# Nanobody substitutions against a bacterial helix-turn-helix protein

The target is a bacterial helix-turn-helix domain-containing protein.

Target sequence: MRPKKKSLGLVIVSLREHAKLSQELLAERAGVHRTYISQLERNLKSPTVETLTKIAFALGHKASRLLQLMEGDFDEL

Starting nanobody binder, numbered sequentially: QVQLVESGGGLVQAGGSLRLSCAASGSIFSSNNIGWYRQAPGKQRELVAAINSDGETIYADSVKGRFTLSRDNAKNTVYLQMNSLKPEDTAVYYCNVLSADSYWGQGTQVTVSS

All structures and binding outcomes here are computed predictions, not measurements.

## Trial 1: Asn52→Asp

Does Asn52→Asp in CDR2 weaken or strengthen the binder's association with the target? It is predicted to do neither. Neither version has a reliable placement on the target, so there are no contacts to compare. The starting design remains the parent, the best design so far.

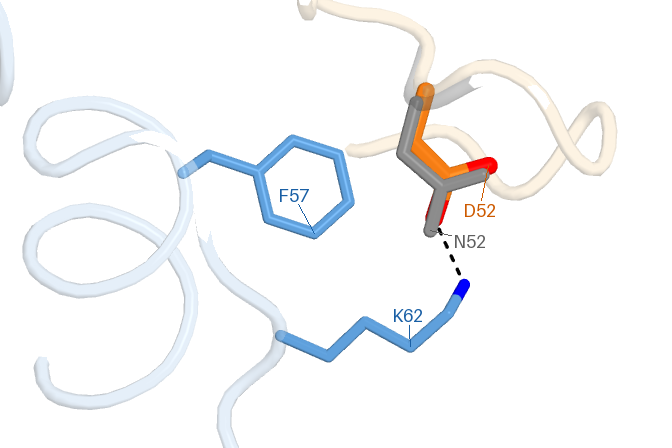
Binder Asn52→Asp with target Phe57 and Lys62; close-ups show the old side chain gray, the new one orange and target residues blue. These views use one predicted model apiece and draw its polar contacts as dashes; the description keeps to bonds found in a majority of the models.

## Trial 2: Ile58→Val

Does Ile58→Val in CDR2 weaken binding? No, it strengthens predicted binding. The binder now takes a defined position, with Val58 against the target's helical Thr53, Lys54 and Phe57. Valine is still hydrophobic but one carbon smaller, which may suit a tight space. This variant becomes the parent.

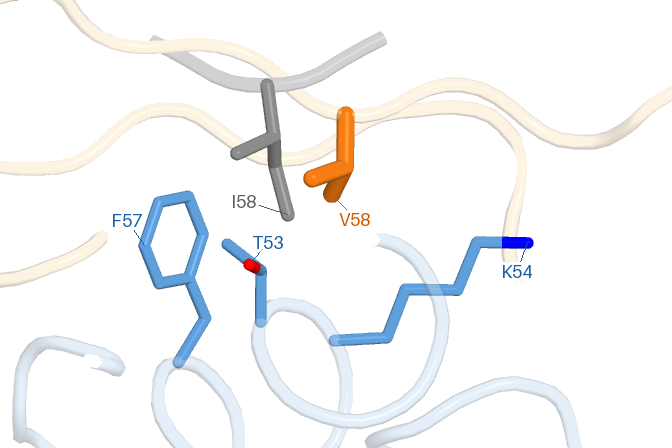
Binder Ile58→Val with target Thr53, Lys54 and Phe57.

## Trial 3: Val58→Gln

How does Val58→Gln change binding? It sharply erodes predicted binding. Valine's contacts with target Thr53, Lys54 and Phe57 give way to an uncertain placement. A longer, polar side chain probably fits this largely nonpolar patch poorly. Val58 stays.

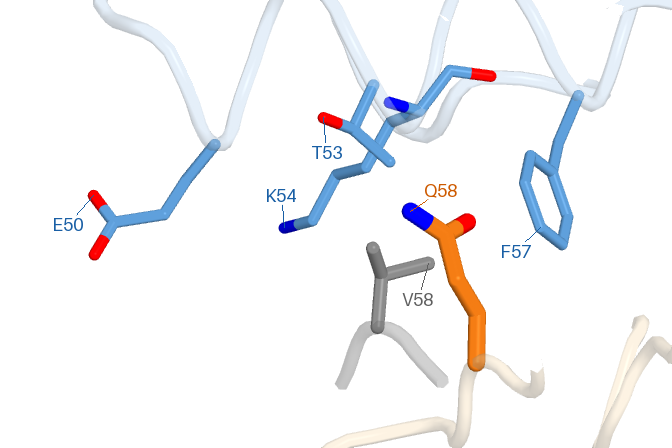
Binder Val58→Gln with target Glu50, Thr53, Lys54 and Phe57.

## Trial 4: Ala50→Asp, Asp54→Asn and Ser102→Thr

Do Ala50→Asp and Asp54→Asn in CDR2, with Ser102→Thr in CDR3, weaken or strengthen the association? They weaken it greatly in the prediction, leaving no dependable binding arrangement. In the parent, Ala50 grazes target Phe57, Asp54 forms a salt bridge with target Lys62, and Ser102 hydrogen-bonds to target Arg29. Putting a charge beside the ring or removing one near the lysine could each be costly, but no substitution is isolated. None is kept.

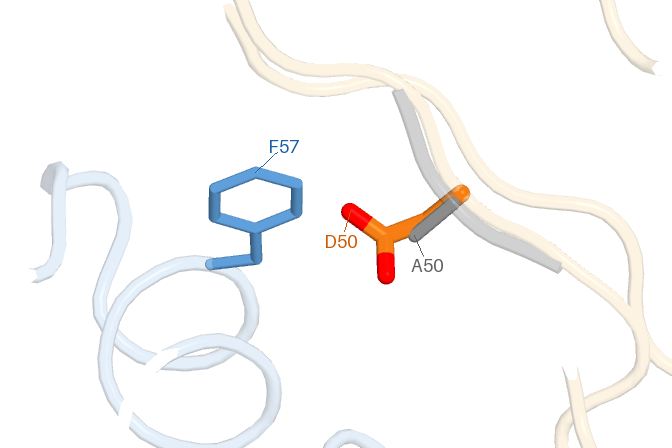
Binder Ala50→Asp with target Phe57, the variant overlaid on the parent's pose.

## Trial 5: Asn52→Asp and Ser102→Asn

Do Asn52→Asp and Ser102→Asn weaken binding? No, predicted binding improves. Asp52 keeps asparagine's contact with target Phe57 and adds a salt bridge to Lys62, in a target loop. Asn102 trades serine's hydrogen bond to target Arg29 for contact with target Leu25, and binder Glu56 now meets target Phe57. Both substitutions carry forward, though this comparison cannot divide the credit.

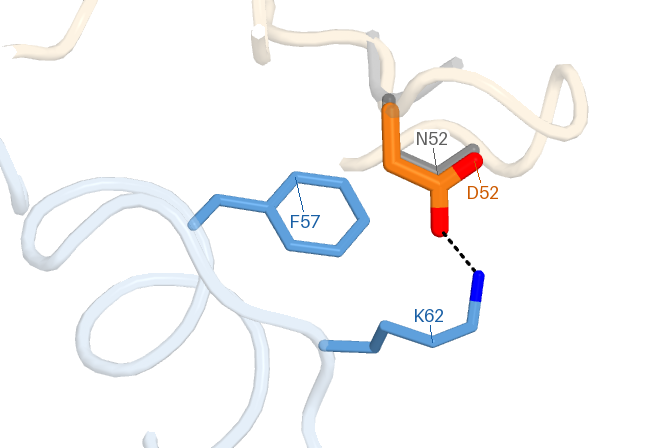
Binder Asn52→Asp with target Phe57 and Lys62.

## Trial 6: Asn102→Ser

How does Asn102→Ser change binding? It erodes predicted binding. Serine regains the hydrogen bond to target Arg29, but the contact with target Leu25 is lost, as is binder Glu56's with target Phe57. This reversal shows that Asn102 contributes when Asp52 is present, perhaps by fitting against the leucine. Asn102 stays.

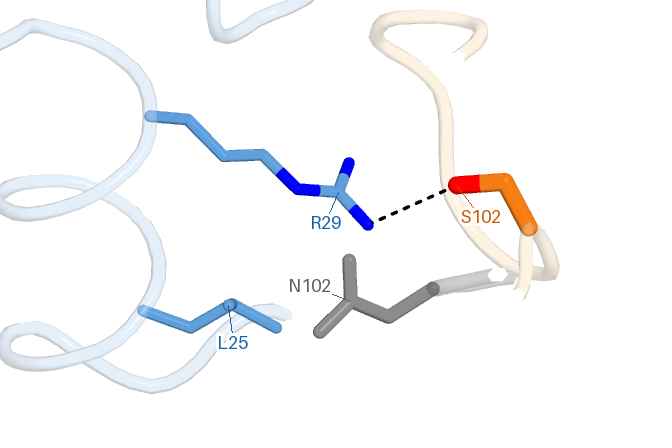
Binder Asn102→Ser with target Leu25 and Arg29.

## Trial 7: Ser31→Asn and Leu98→Trp

Do Ser31→Asn in CDR1 and Leu98→Trp in CDR3 weaken or strengthen the association? They are predicted to weaken it severely, and the binder's position becomes uncertain. In the parent, Ser31 has no lasting target contact, while Leu98 rests against target Phe57. Crowding by tryptophan is plausible, but the two effects cannot be separated. Both are dropped.

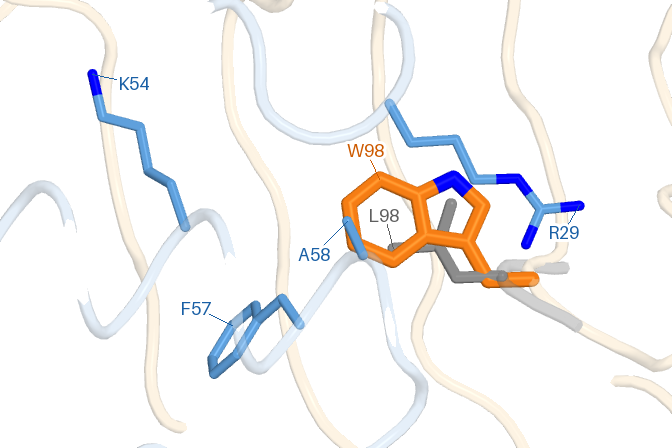
Binder Leu98→Trp with target Arg29, Lys54, Phe57 and Ala58.

## Trial 8: Asp52→Ala, Asp54→Glu and Leu98→Thr

Do Asp52→Ala, Asp54→Glu and Leu98→Thr weaken binding? Yes, modelled binding falls steeply. Ala52 still touches target Phe57 but loses the salt bridge to target Lys62, while Glu54 keeps its own bridge and lies against that lysine. Thr98 retains contact with target Phe57 and adds a hydrogen bond to its backbone.

Binder Asn33, however, exchanges its hydrogen bond to that backbone for simple contact with the residue and leaves target Gly60. Binder Leu47 leaves target Gly31. These losses may outweigh the gains, though no single substitution can be blamed. The parent stands.

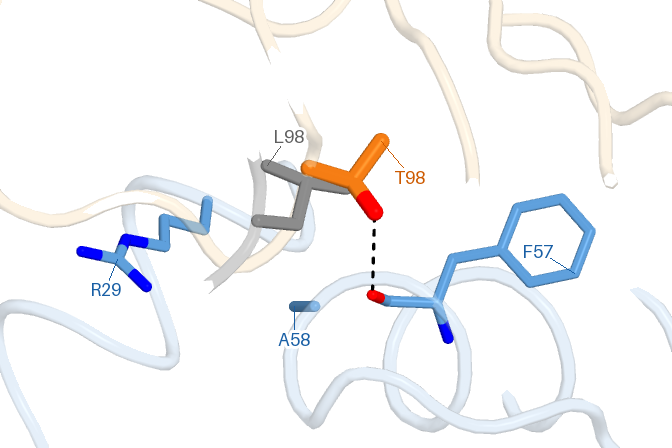
Binder Leu98→Thr with target Arg29, Phe57 and Ala58.

## Trial 9: Asn102→Lys

How does Asn102→Lys change binding? It lowers predicted binding. Lysine hydrogen-bonds to the backbone of target Lys20 but gives up target Leu25, and binder Glu56 loses target Phe57. As with serine, a hydrogen bond apparently does not repay these losses. Asn102 is retained.

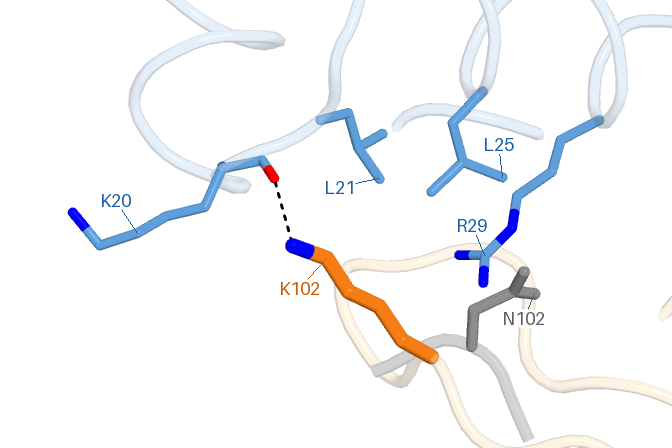
Binder Asn102→Lys with target Lys20, Leu21, Leu25 and Arg29.

## Trial 10: Ala50→Leu

Does Ala50→Leu weaken or strengthen the association? It is predicted to strengthen it. Alanine only brushes target Phe57, whereas leucine sits against both Phe57 and Lys54, probably filling spare room with nonpolar surface. The gain comes despite binder Leu47 losing target Lys54, and binder Glu56 and Leu98 losing target Phe57. Leu50 joins the parent.

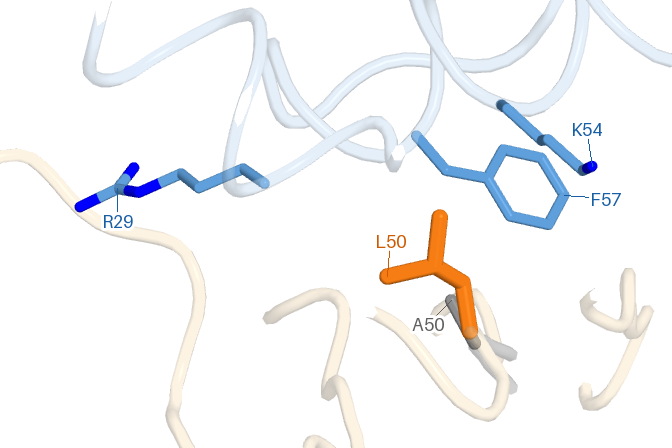
Binder Ala50→Leu with target Arg29, Lys54 and Phe57.

## Trial 11: Asp101→Gly

Does Asp101→Gly in CDR3 weaken binding? No, predicted binding looks unaffected. Aspartate has no persistent target contact, and glycine only skims target Arg29. The backbone hydrogen bond to that arginine shifts from binder Ser99 to Leu98, and binder Val58 gains contact with target Glu50. The parent is unchanged.

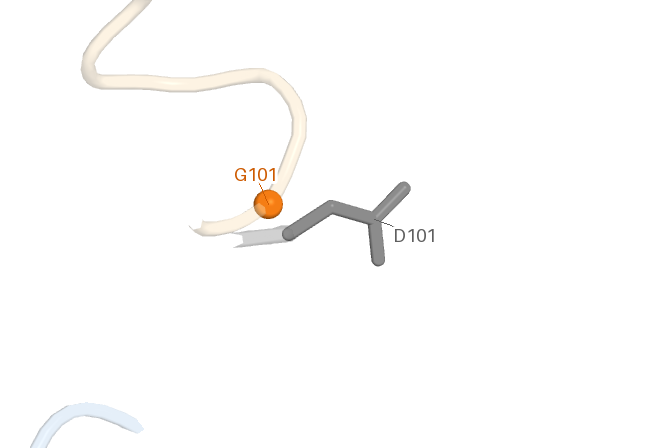
Binder Asp101→Gly, with no target residue near enough to draw.

## Trial 12: Leu50→Gln

How does Leu50→Gln change binding? It badly erodes predicted binding. Leucine lies against target Lys54 and Phe57, while the glutamine variant has no trustworthy placement. The side chains are similar in size, so burying a polar amide is the likely problem. Leu50 stays.

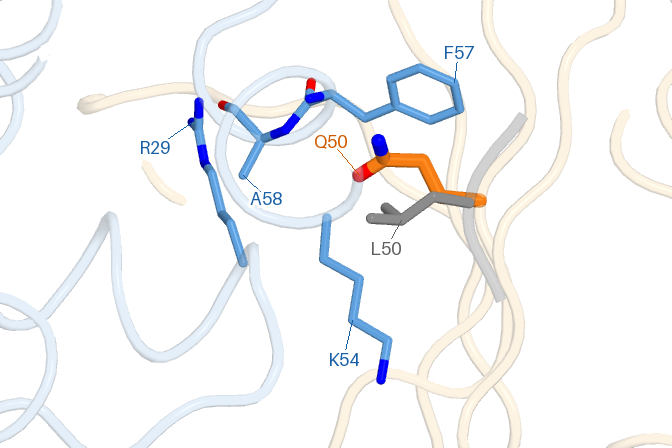
Binder Leu50→Gln with target Arg29, Lys54, Phe57 and Ala58, the variant overlaid on the parent's pose.

## Trial 13: Leu98→Met, Ser99→Thr and Asp101→Gly

Do Leu98→Met, Ser99→Thr and Asp101→Gly, all in CDR3, weaken or strengthen the association? Together they are predicted to strengthen it. Flexible Met98 keeps leucine's contact with target Arg29 and also reaches target Ala58. Thr99 preserves serine's backbone hydrogen bond to that arginine, and Gly101 adds one that aspartate lacked. Gly101 alone made little difference, so the gain seems to need at least one of its companions. All three carry forward.

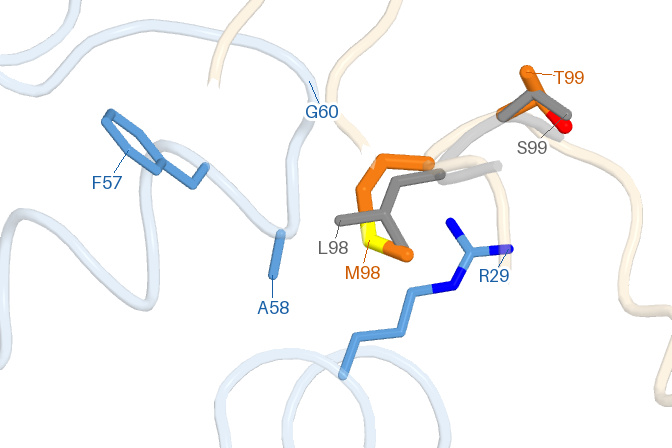
Binder Leu98→Met and Ser99→Thr with target Arg29, Phe57, Ala58 and Gly60.

## Trial 14: Thr57→Ile

Does Thr57→Ile in CDR2 weaken binding? Yes, predicted binding drops sharply, and the binder no longer docks convincingly. Its Thr57 makes only a glancing contact with the target's Phe57, which does not explain so large a loss. Thr57 stays.

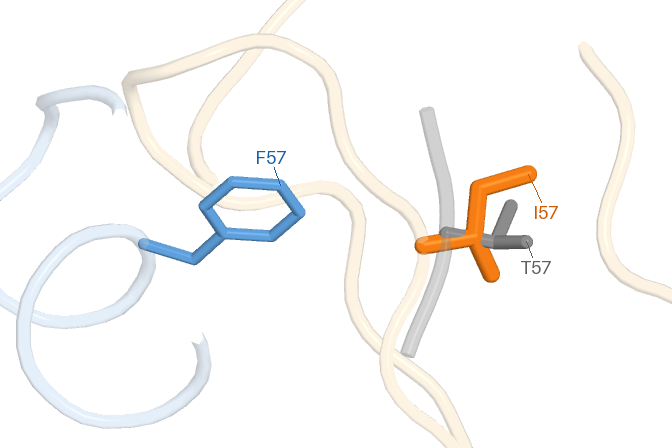
Binder Thr57→Ile with target Phe57, the variant overlaid on the parent's pose.

## Trial 15: Leu50→Phe

How does Leu50→Phe change binding? It greatly erodes predicted binding. Leucine's fit against target Lys54 and Phe57 is replaced by an unreliable placement. Phenylalanine is hydrophobic too, but its rigid ring is probably too bulky here. Leu50 is retained.

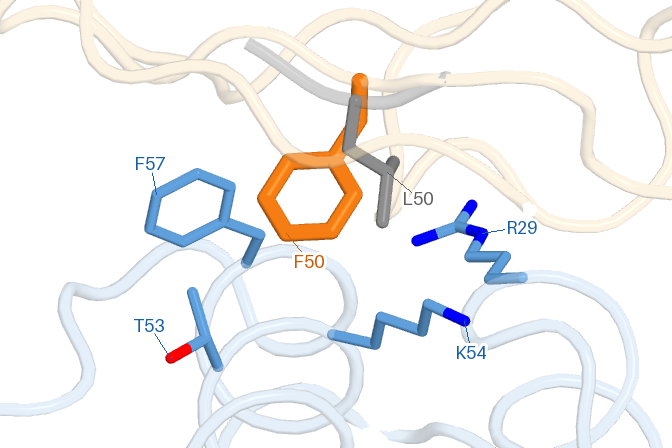
Binder Leu50→Phe with target Arg29, Thr53, Lys54 and Phe57, the variant overlaid on the parent's pose.

## Trial 16: Val58→Trp

Does Val58→Trp weaken or strengthen the association? It weakens it greatly in the model. Tryptophan keeps contact with target Lys54 and both touches and hydrogen-bonds to target Glu50, but loses target Thr53 and Phe57. Binder Lys64 loses its salt bridge to target Glu50, while binder Trp104 gains contact with target Glu28. The large ring seems unable to occupy valine's niche. Val58 stays.

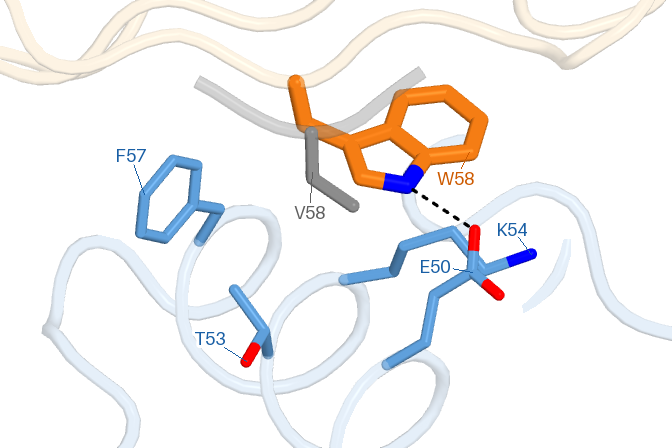
Binder Val58→Trp with target Glu50, Thr53, Lys54 and Phe57.

## The resulting design

The best design comes from trial 13 and carries Ala50→Leu, Asn52→Asp, Ile58→Val, Leu98→Met, Ser99→Thr, Asp101→Gly and Ser102→Asn. Its interface is confidently modelled, and its predicted binding is far better than the starting design's.

Final sequence: QVQLVESGGGLVQAGGSLRLSCAASGSIFSSNNIGWYRQAPGKQRELVALIDSDGETVYADSVKGRFTLSRDNAKNTVYLQMNSLKPEDTAVYYCNVMTAGNYWGQGTQVTVSS

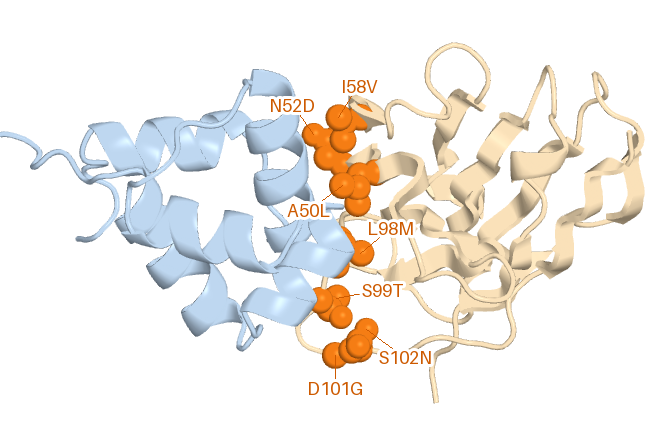
The whole final complex, with the target pale blue, the binder pale orange and side chains that differ from the start as orange spheres.

## What this target wants from a binder

Around target Thr53, Lys54 and Phe57, the predictions favor closely sized aliphatic side chains: leucine at binder position 50 and valine at 58. Next to this patch, acidic binder residues at 52 and 54 pair with target Lys62, and binder Asn33 hydrogen-bonds to the backbone of target Phe57 and His61.

Target Arg29 anchors CDR3. The favored combination has binder Met98 against it and backbone hydrogen bonds from Thr99 and Gly101, with Asn102 resting on target Leu25.

The binder's framework also takes part, although no trial substitutes it. Tyr37 hydrogen-bonds to the backbone of target Arg29, Leu47 meets target Gly31, and Arg45 and Lys64 form salt bridges with target Glu28 and Glu50, respectively. Binder Asp61 lies close to the like-charged target Glu50, a possible liability that remains untested.

In the binder, the predictions argue against glutamine or the tested aromatic rings at 50 and 58, isoleucine at 57 or 58, and serine or lysine at 102. They repeatedly favor keeping a snug fit over trading it for a new hydrogen bond.